Shaping a minibinder against a HEAT repeat protein

The target is a HEAT repeat domain-containing protein from Eubacteriales, and the sequence used here may be just one domain of it.

Target sequence: MLFSKKTPEEKMEKLVHRKAWGELSEYMFKDKEHKIALAQALGTSETEEAIDLLMELVESKDQDILEAACESLKKVGDDHNTTELLRILQTIPEENEPLRKKISETIQVLHKRG

The site is a mostly helical surface running from D79 to G114 of the target, with a mix of charged, polar and hydrophobic side chains. A minibinder of 91 residues faces it, mainly through two helices.

Starting binder: VRREEIIEILEIILEHVRKLVQRIRELRRRRRRGRESRRGRRRERRLIRELLELLLILRRIRRKSLRDNDEEIEKIFRRNRSVFAFLEKLA

Co-folded model of the target and the binder:
């Protein structure tokens, strides 16, 4: 046993620190655990590339992935991100109250930062 | 979807539109005073695109309100008709 494997969290944090955006975007096709770890790690970067990936993760419409991405957007986003979140909100079924609530809360936080 | 949620979202959209319009007016005032720049023009174009996206959302909300005969929501559009008229000129 020469090496232990890195956790998804450790791997994502390393890639975000190195700004490996191409490699990071490939994790959009990975399992839910990696997408949650990606969403969390992107919250340490105030770059356009990180915010673009966070918006893609919000569009996954999975409650756990969306929740992690929204928490990261609250850390690194601002008022300029309000329009994209409003657009995404329009794509969520009206009956899916948990998803709509999380995005609406995020919009309220970011809108007030401007 | 609850009526109160729609109203809350509509008010956020209208507040955001007012902020973006104010930023555009500031950029245009700088241009009239001779302070035109490539960054200023790029920023204005970005703001206009953003306003047009918000207009599409507002139009969707209004169409639903008209289908549902929701007078409370229509009252909000009437109170803000000058903002909506500005957005329609951009389109």
């Amino acid at each position: 046993m020469l090496f232990s494997k890195k956790t998804p969290e450790e791997k994502m944090e390393k890639l975000v620190h190195r700004k490996a955006w191409g490699e990071l975007s490939e994790y959009m096709f990975k399992d839910k655990e990696h997408k949650i770890a990606l969403a969390q790690a992107l919250g340490t970067s105030e770059t356009e590339e990180a915010i673009d990936l966070l918006m893609e993760l919000v569009e996954s419409k999975d409650q756990d992935i969306l929740e992690a991405a929204c928490e990261s957007l609250k850390k690194v986003g601002d008022d300029h991100n309000t329009t994209e979140l409003l657009r995404i909100l329009q794509t969520i079924p009206e009956e899916n109250e948990p998803l709509r609530k999380k995005i609406s809360e995020t919009i309220q936080v970011l809108h007030k930062r401007g | 979807v609850r009526r109160e949620e729609i109203i809350e979202i509509l008010e956020i959209i209208l507040e955001h539109v007012r902020k973006l319009v104010q930023r555009i007016r500031e950029l245009r005032r700088r241009r009239r005073r001779g302070r035109e720049s490539r960054r200023g023009r790029r920023r204005e174009r970005r703001l206009i695109r953003e306003l047009l996206e918000l207009l599409l959302i507002l139009r969707r909300i209004r169409r639903k309100s008209l289908r549902d005969n929701d007078e409370e929501i229509e009252k909000i559009f009437r109170r803000n008709r000058s903002v909506f008229a500005f957005l329609e000129k951009l389109a």

All structures and effects here are computed, by predicting complexes and comparing their interfaces, and none is measured. Each candidate is built on the best design so far, called the template, and is judged against it. The starting binder is the first template.

What does L27V, which shortens a hydrophobic side chain in the binder's first helix, do?

Result: The modelled interface deteriorates. Neither leucine nor valine keeps in touch with the target, so the contacts do not explain the loss. Valine's weaker preference for helices may play a part. The template keeps L27.

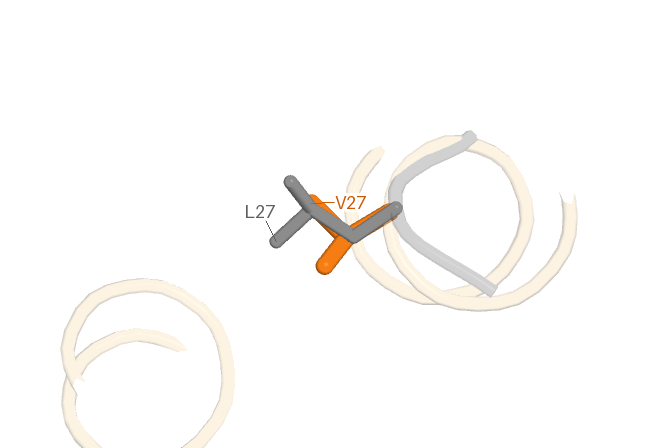
L27V, with the old binder laid onto the new pose, the old side chain in gray and the new in orange; target residues, otherwise blue, are too distant to be drawn. Only one of the repeated predictions is pictured each time, with dashes for its possible hydrogen bonds; a bond that most other predictions lack is treated as absent in the text.

How does I57S, a small polar residue in place of a hydrophobic one in the second helix, fare?

Result: This change is expected to reduce affinity greatly. The binder's I57 rests against L86 and Q90 of the target, and with serine the binder can no longer be placed reliably. Serine is probably too small and polar to cover that patch, and I57 stays.

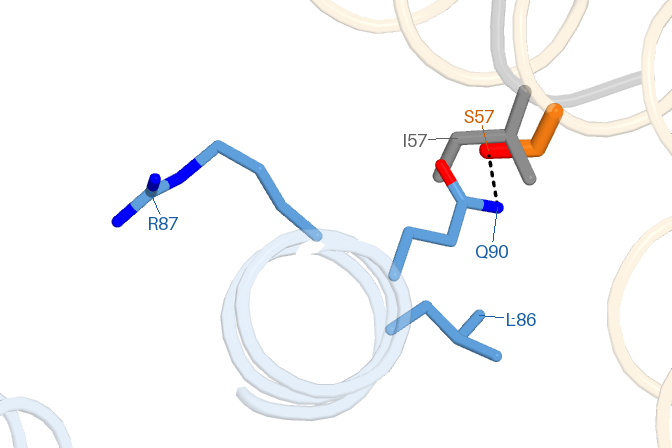
I57S beside target residues L86, R87 and Q90.

What follows from K19M+E53R, which removes a charge from the first helix and reverses one in the second?

Result: The modelled interface deteriorates sharply. In the template, K19 forms a salt bridge with target D79, while E53 lies against target T83, near the like charge of target E84. The candidate has no dependable docking position and is dropped. Losing the bridge is a plausible cause, but the two changes cannot be separated.

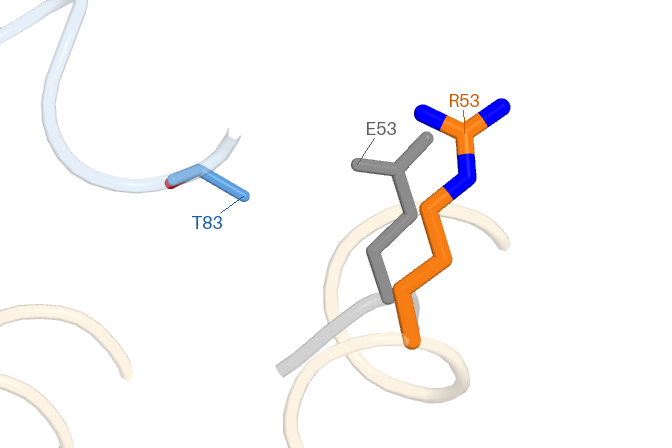
E53R with target residue T83.

What if each helix gives up a charge, as in R23I+E53Q?

Result: A large reduction in affinity is expected. The template's R23 donates a hydrogen bond to target H80, which an isoleucine side chain cannot do, while glutamine keeps roughly the shape of E53. The binder's placement becomes uncertain, and either change could be responsible. Neither is kept.

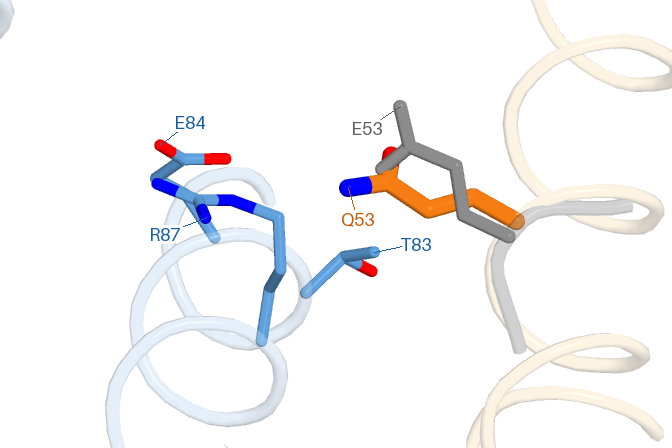
E53Q among target residues T83, E84 and R87.

How does the first helix respond to E5D, the same charge on a shorter side chain?

Result: The modelled interface deteriorates. The binder's E5 forms a salt bridge with target R100, whereas aspartate finds no lasting partner, presumably for lack of reach. The bridge from binder K64 to target E94 also disappears. E5 remains.

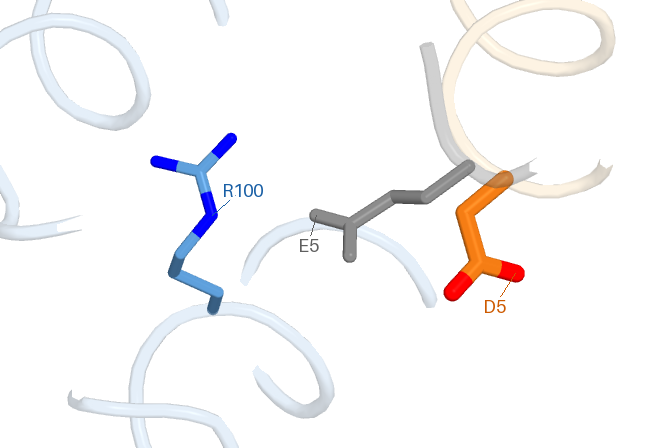
E5D and target residue R100.

What happens when E50Q turns an acid in the second helix into its amide?

Result: Predicted affinity is about the same. Both side chains sit against target T83 and form a hydrogen bond with it, which suggests that this contact does not need a charge. The template retains E50.

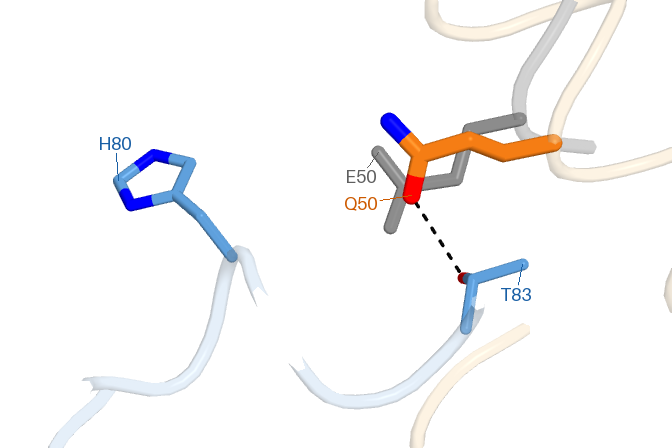
E50Q near target residues H80 and T83.

What comes of E15D+K19R, a pair of charge-preserving changes one turn apart in the first helix?

Result: The modelled interface improves. The binder's D15 keeps the hydrogen bond to target H111 and now also leans against that residue. R19 preserves the salt bridge to target D79, adds a hydrogen bond to the backbone of target H111, and touches both H111 and G114. Elsewhere, binder E53 is no longer close to the like charge of target E84.

Arginine's broad guanidinium group can serve several partners at once, which may explain the gain, although neither change is tested alone. This candidate becomes the template.

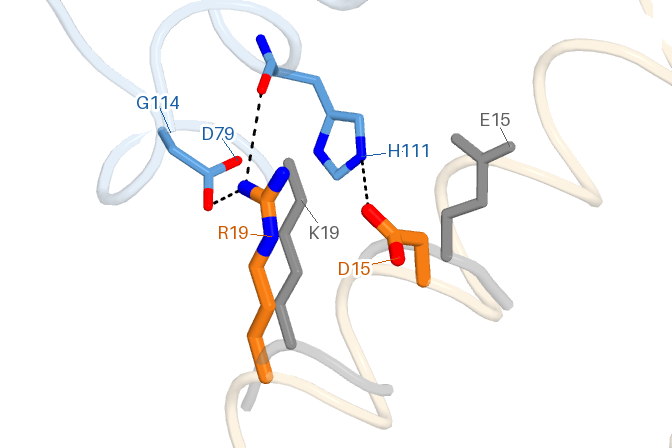
E15D+K19R with target residues D79, H111 and G114.

What does R19Q, a neutral polar residue at one of those positions, do?

Result: It is expected to reduce affinity substantially. Glutamine only grazes target D79 and H111, giving up arginine's salt bridge, backbone hydrogen bond and contact with target G114. Length and positive charge both seem useful here, and R19 stays.

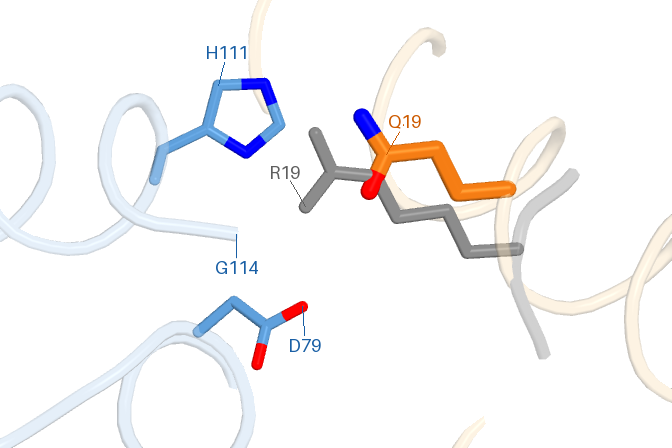
R19Q with target residues D79, H111 and G114.

How does a charge reversal early in the first helix, E5R, turn out?

Result: The modelled interface deteriorates. In this template E5 only brushes target R100 and S104. Arginine forms a salt bridge with target E97 and lies along K101 and S104, but the binder's V1 loses its contact with target E94. The new contacts apparently do not repay that disturbance, so the change is dropped.

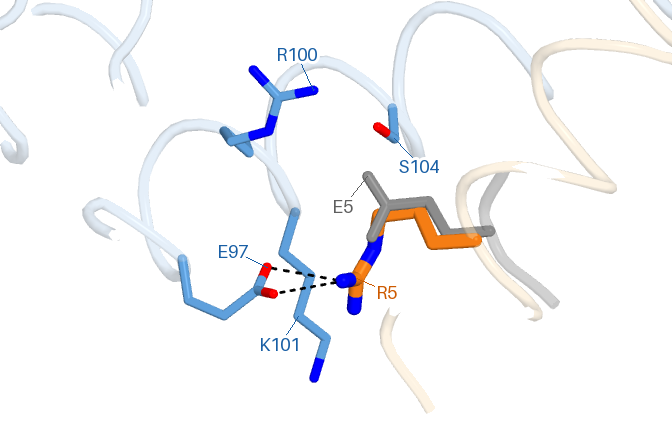
E5R among target residues E97, R100, K101 and S104.

What if two neighboring isoleucines in the first helix become polar, through I12Q+I13N?

Result: A steep fall in affinity is predicted. The binder's I12 nestles against target I107, Q108 and H111, and I13 against target L86. With amides in their place, no reliable arrangement of the complex emerges. The pair probably supplies a hydrophobic center for the interface, though the share of each is unknown. Both isoleucines stay.

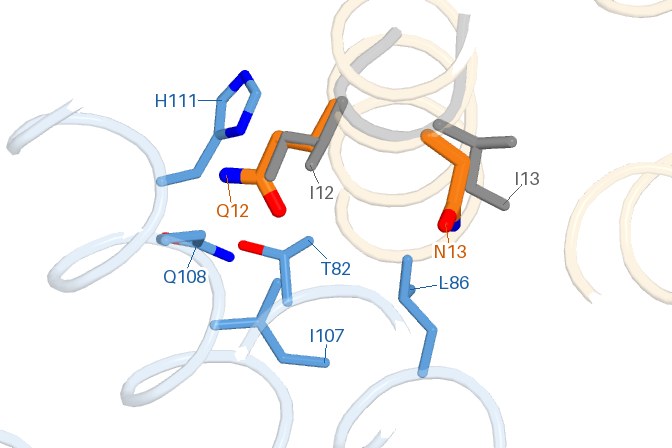
I12Q+I13N laid onto the earlier design's pose, with target residues T82, L86, I107, Q108 and H111.

What is the effect of R23L, a hydrophobic residue for a basic one farther along the first helix?

Result: The modelled interface deteriorates severely. R23 makes only glancing contact with target D79 and H80 in this template, and leucine makes none that persists. The effects spread: binder H16 loses its hold on target T82 and T83, R19 loses its bond to the target H111 backbone, and E5 comes near the like charge of target E97. Binder I9 does gain contact with target L86. Arginine may help position the whole helix, and it is retained.

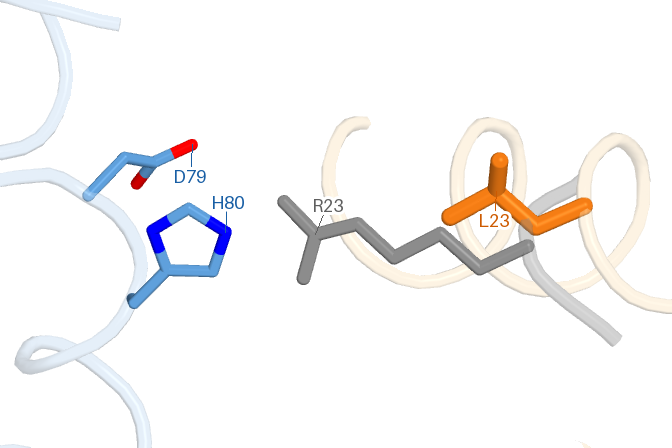
R23L beside target residues D79 and H80.

How does E53T, a short neutral side chain in the second helix, fare?

Result: This change is expected to enhance affinity. In the current template, E53 lies against target R87 and forms a salt bridge with it. Threonine gives up the bridge but fits against both T83 and R87 of the target. A compact fit may be worth more here than a charge pair. T53 joins D15 and R19 in the template.

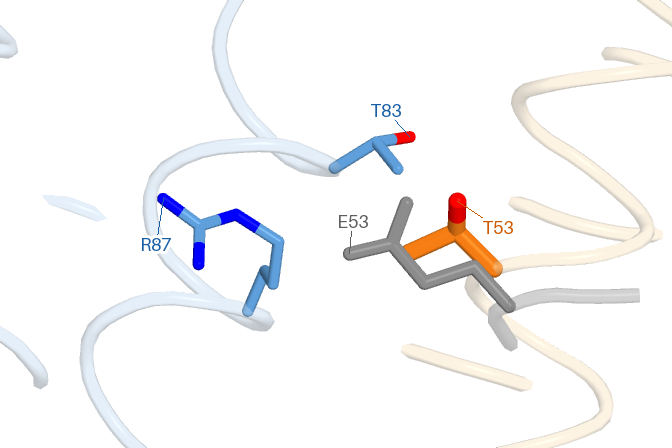
E53T with target residues T83 and R87.

What happens when H16R puts a long, positive side chain in the middle of the first helix?

Result: The modelled interface deteriorates. The binder's H16 touches target T82 and H111 and forms a hydrogen bond with T83. Arginine instead makes a salt bridge with target D79 and bonds to and rests on H80. Although binder I9 gains contact with target L86, R23 loses the bridge it now has to D79, and R19 loses its bond to the H111 backbone. The added arginine may compete with its neighbors, and H16 stays.

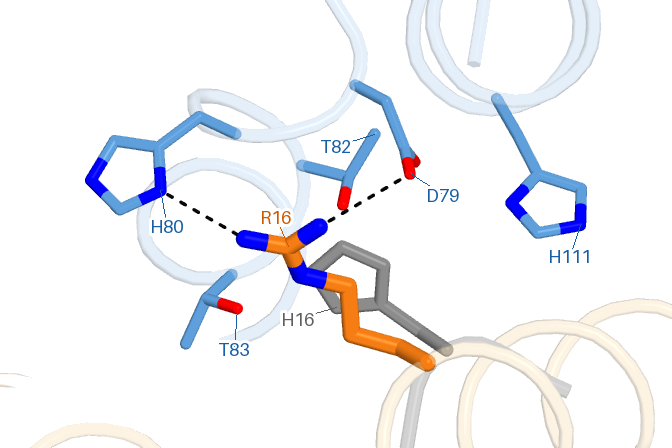
H16R among target residues D79, H80, T82, T83 and H111.

What does E11N, a shorter, neutral residue in the first helix, do?

Result: The modelled interface holds about level. Neither residue engages the target consistently. The bridge from binder K64 to target E94 is lost at little apparent cost, hinting that it is a minor contributor. The template is unchanged.

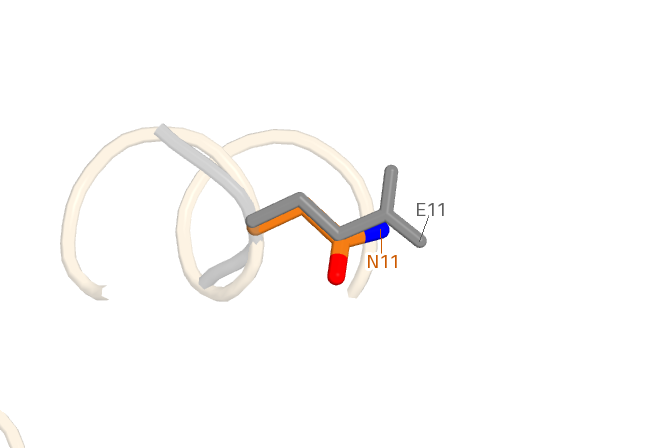
E11N, with no target residue near enough to be drawn.

How do two earlier changes behave together, as H16R+E50Q?

Result: The pair is expected to reduce affinity greatly. R16 again turns to target D79 and H80, and Q50 keeps its hydrogen bond to target T83 but no longer rests against it. Binder R19 loses its links to the target's H111 backbone and G114, and R23 its bridge to D79, while I9 gains target L86. Since E50Q alone is neutral on the starting binder, its cost seems to depend on its surroundings. The candidate is set aside.

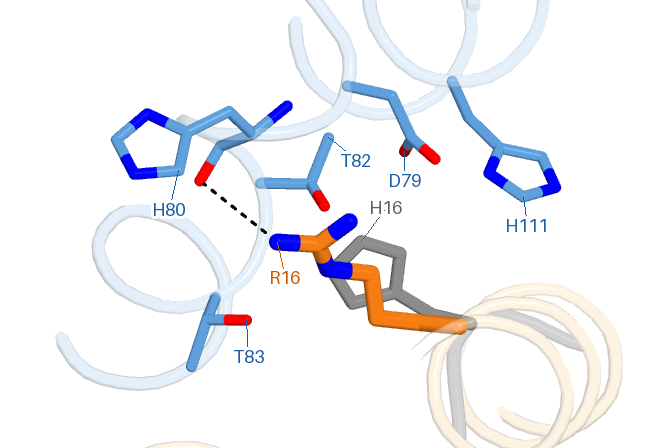
H16R in the paired candidate, with target residues D79, H80, T82, T83 and H111.

What follows from R19N+E50T, which places a short polar residue in each helix?

Result: The modelled interface deteriorates drastically. In the template, R19 spans target D79, H111 and G114, and E50 bonds to target T83. The candidate cannot be docked with any certainty and is dropped. The loss agrees with that from R19Q, but E50T may also contribute.

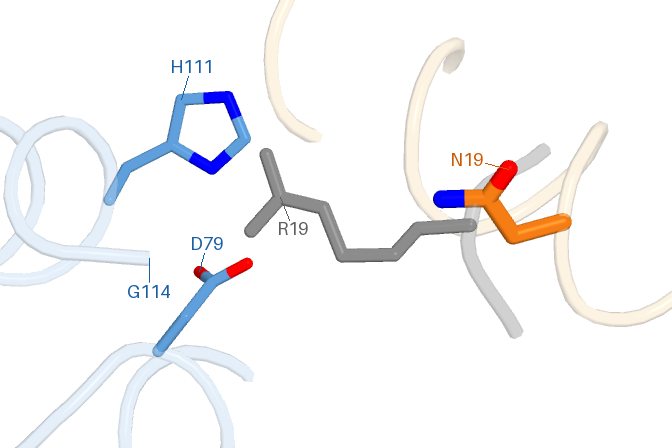
R19N with target residues D79, H111 and G114.

What about A91V, a bulkier residue in the loop at the binder's C terminus?

Result: Expected affinity is essentially unchanged. Neither alanine nor valine has a regular partner on the target, and the template keeps A91.

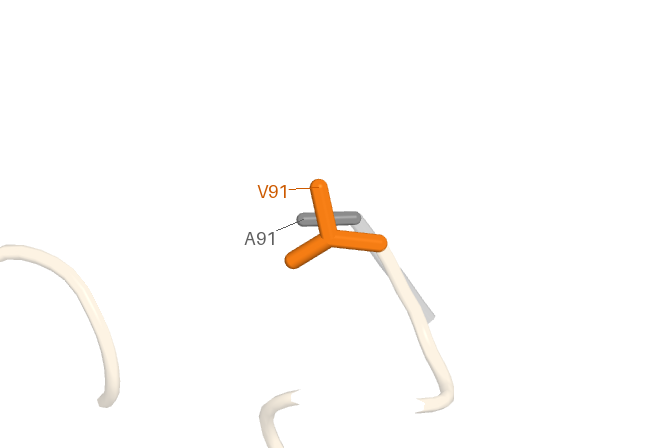
A91V, with no target residue within drawing range.

The best design overall carries E15D+K19R+E53T. Its modelled interface improves greatly on that of the starting binder and is predicted with confidence.

Final binder: VRREEIIEILEIILDHVRRLVQRIRELRRRRRRGRESRRGRRRERRLIRELLTLLLILRRIRRKSLRDNDEEIEKIFRRNRSVFAFLEKLA

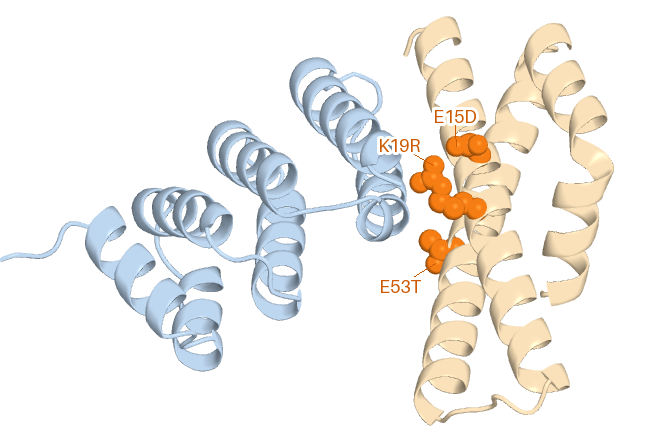
The whole final complex, with the target in pale blue, the binder in pale orange and the side chains changed by E15D+K19R+E53T as orange spheres.

What does this target want from a binder? The predictions favor a hydrophobic center, with binder I9, I12, I13 and I57 covering target L86, L89 and I107. Beside it they favor a polar network along the first helix: aspartate at 15 against target H111, histidine at 16 against target T82, T83 and H111, arginine at 19 linking target D79 to the H111 backbone, and arginine at 23 also facing D79. In the second helix, they favor a hydrogen-bonding side chain at 50 for target T83 and a compact threonine at 53 against T83 and R87. At binder position 5, glutamate fares better than aspartate or arginine.

The predictions argue against polar replacements for the binder's I57 or its I12 and I13 pair, a neutral residue at 19, a hydrophobic one at 23, an extra arginine at 16 and valine at 27. They also favor judging a change by the whole interface, because a new salt bridge can come at the expense of contacts elsewhere.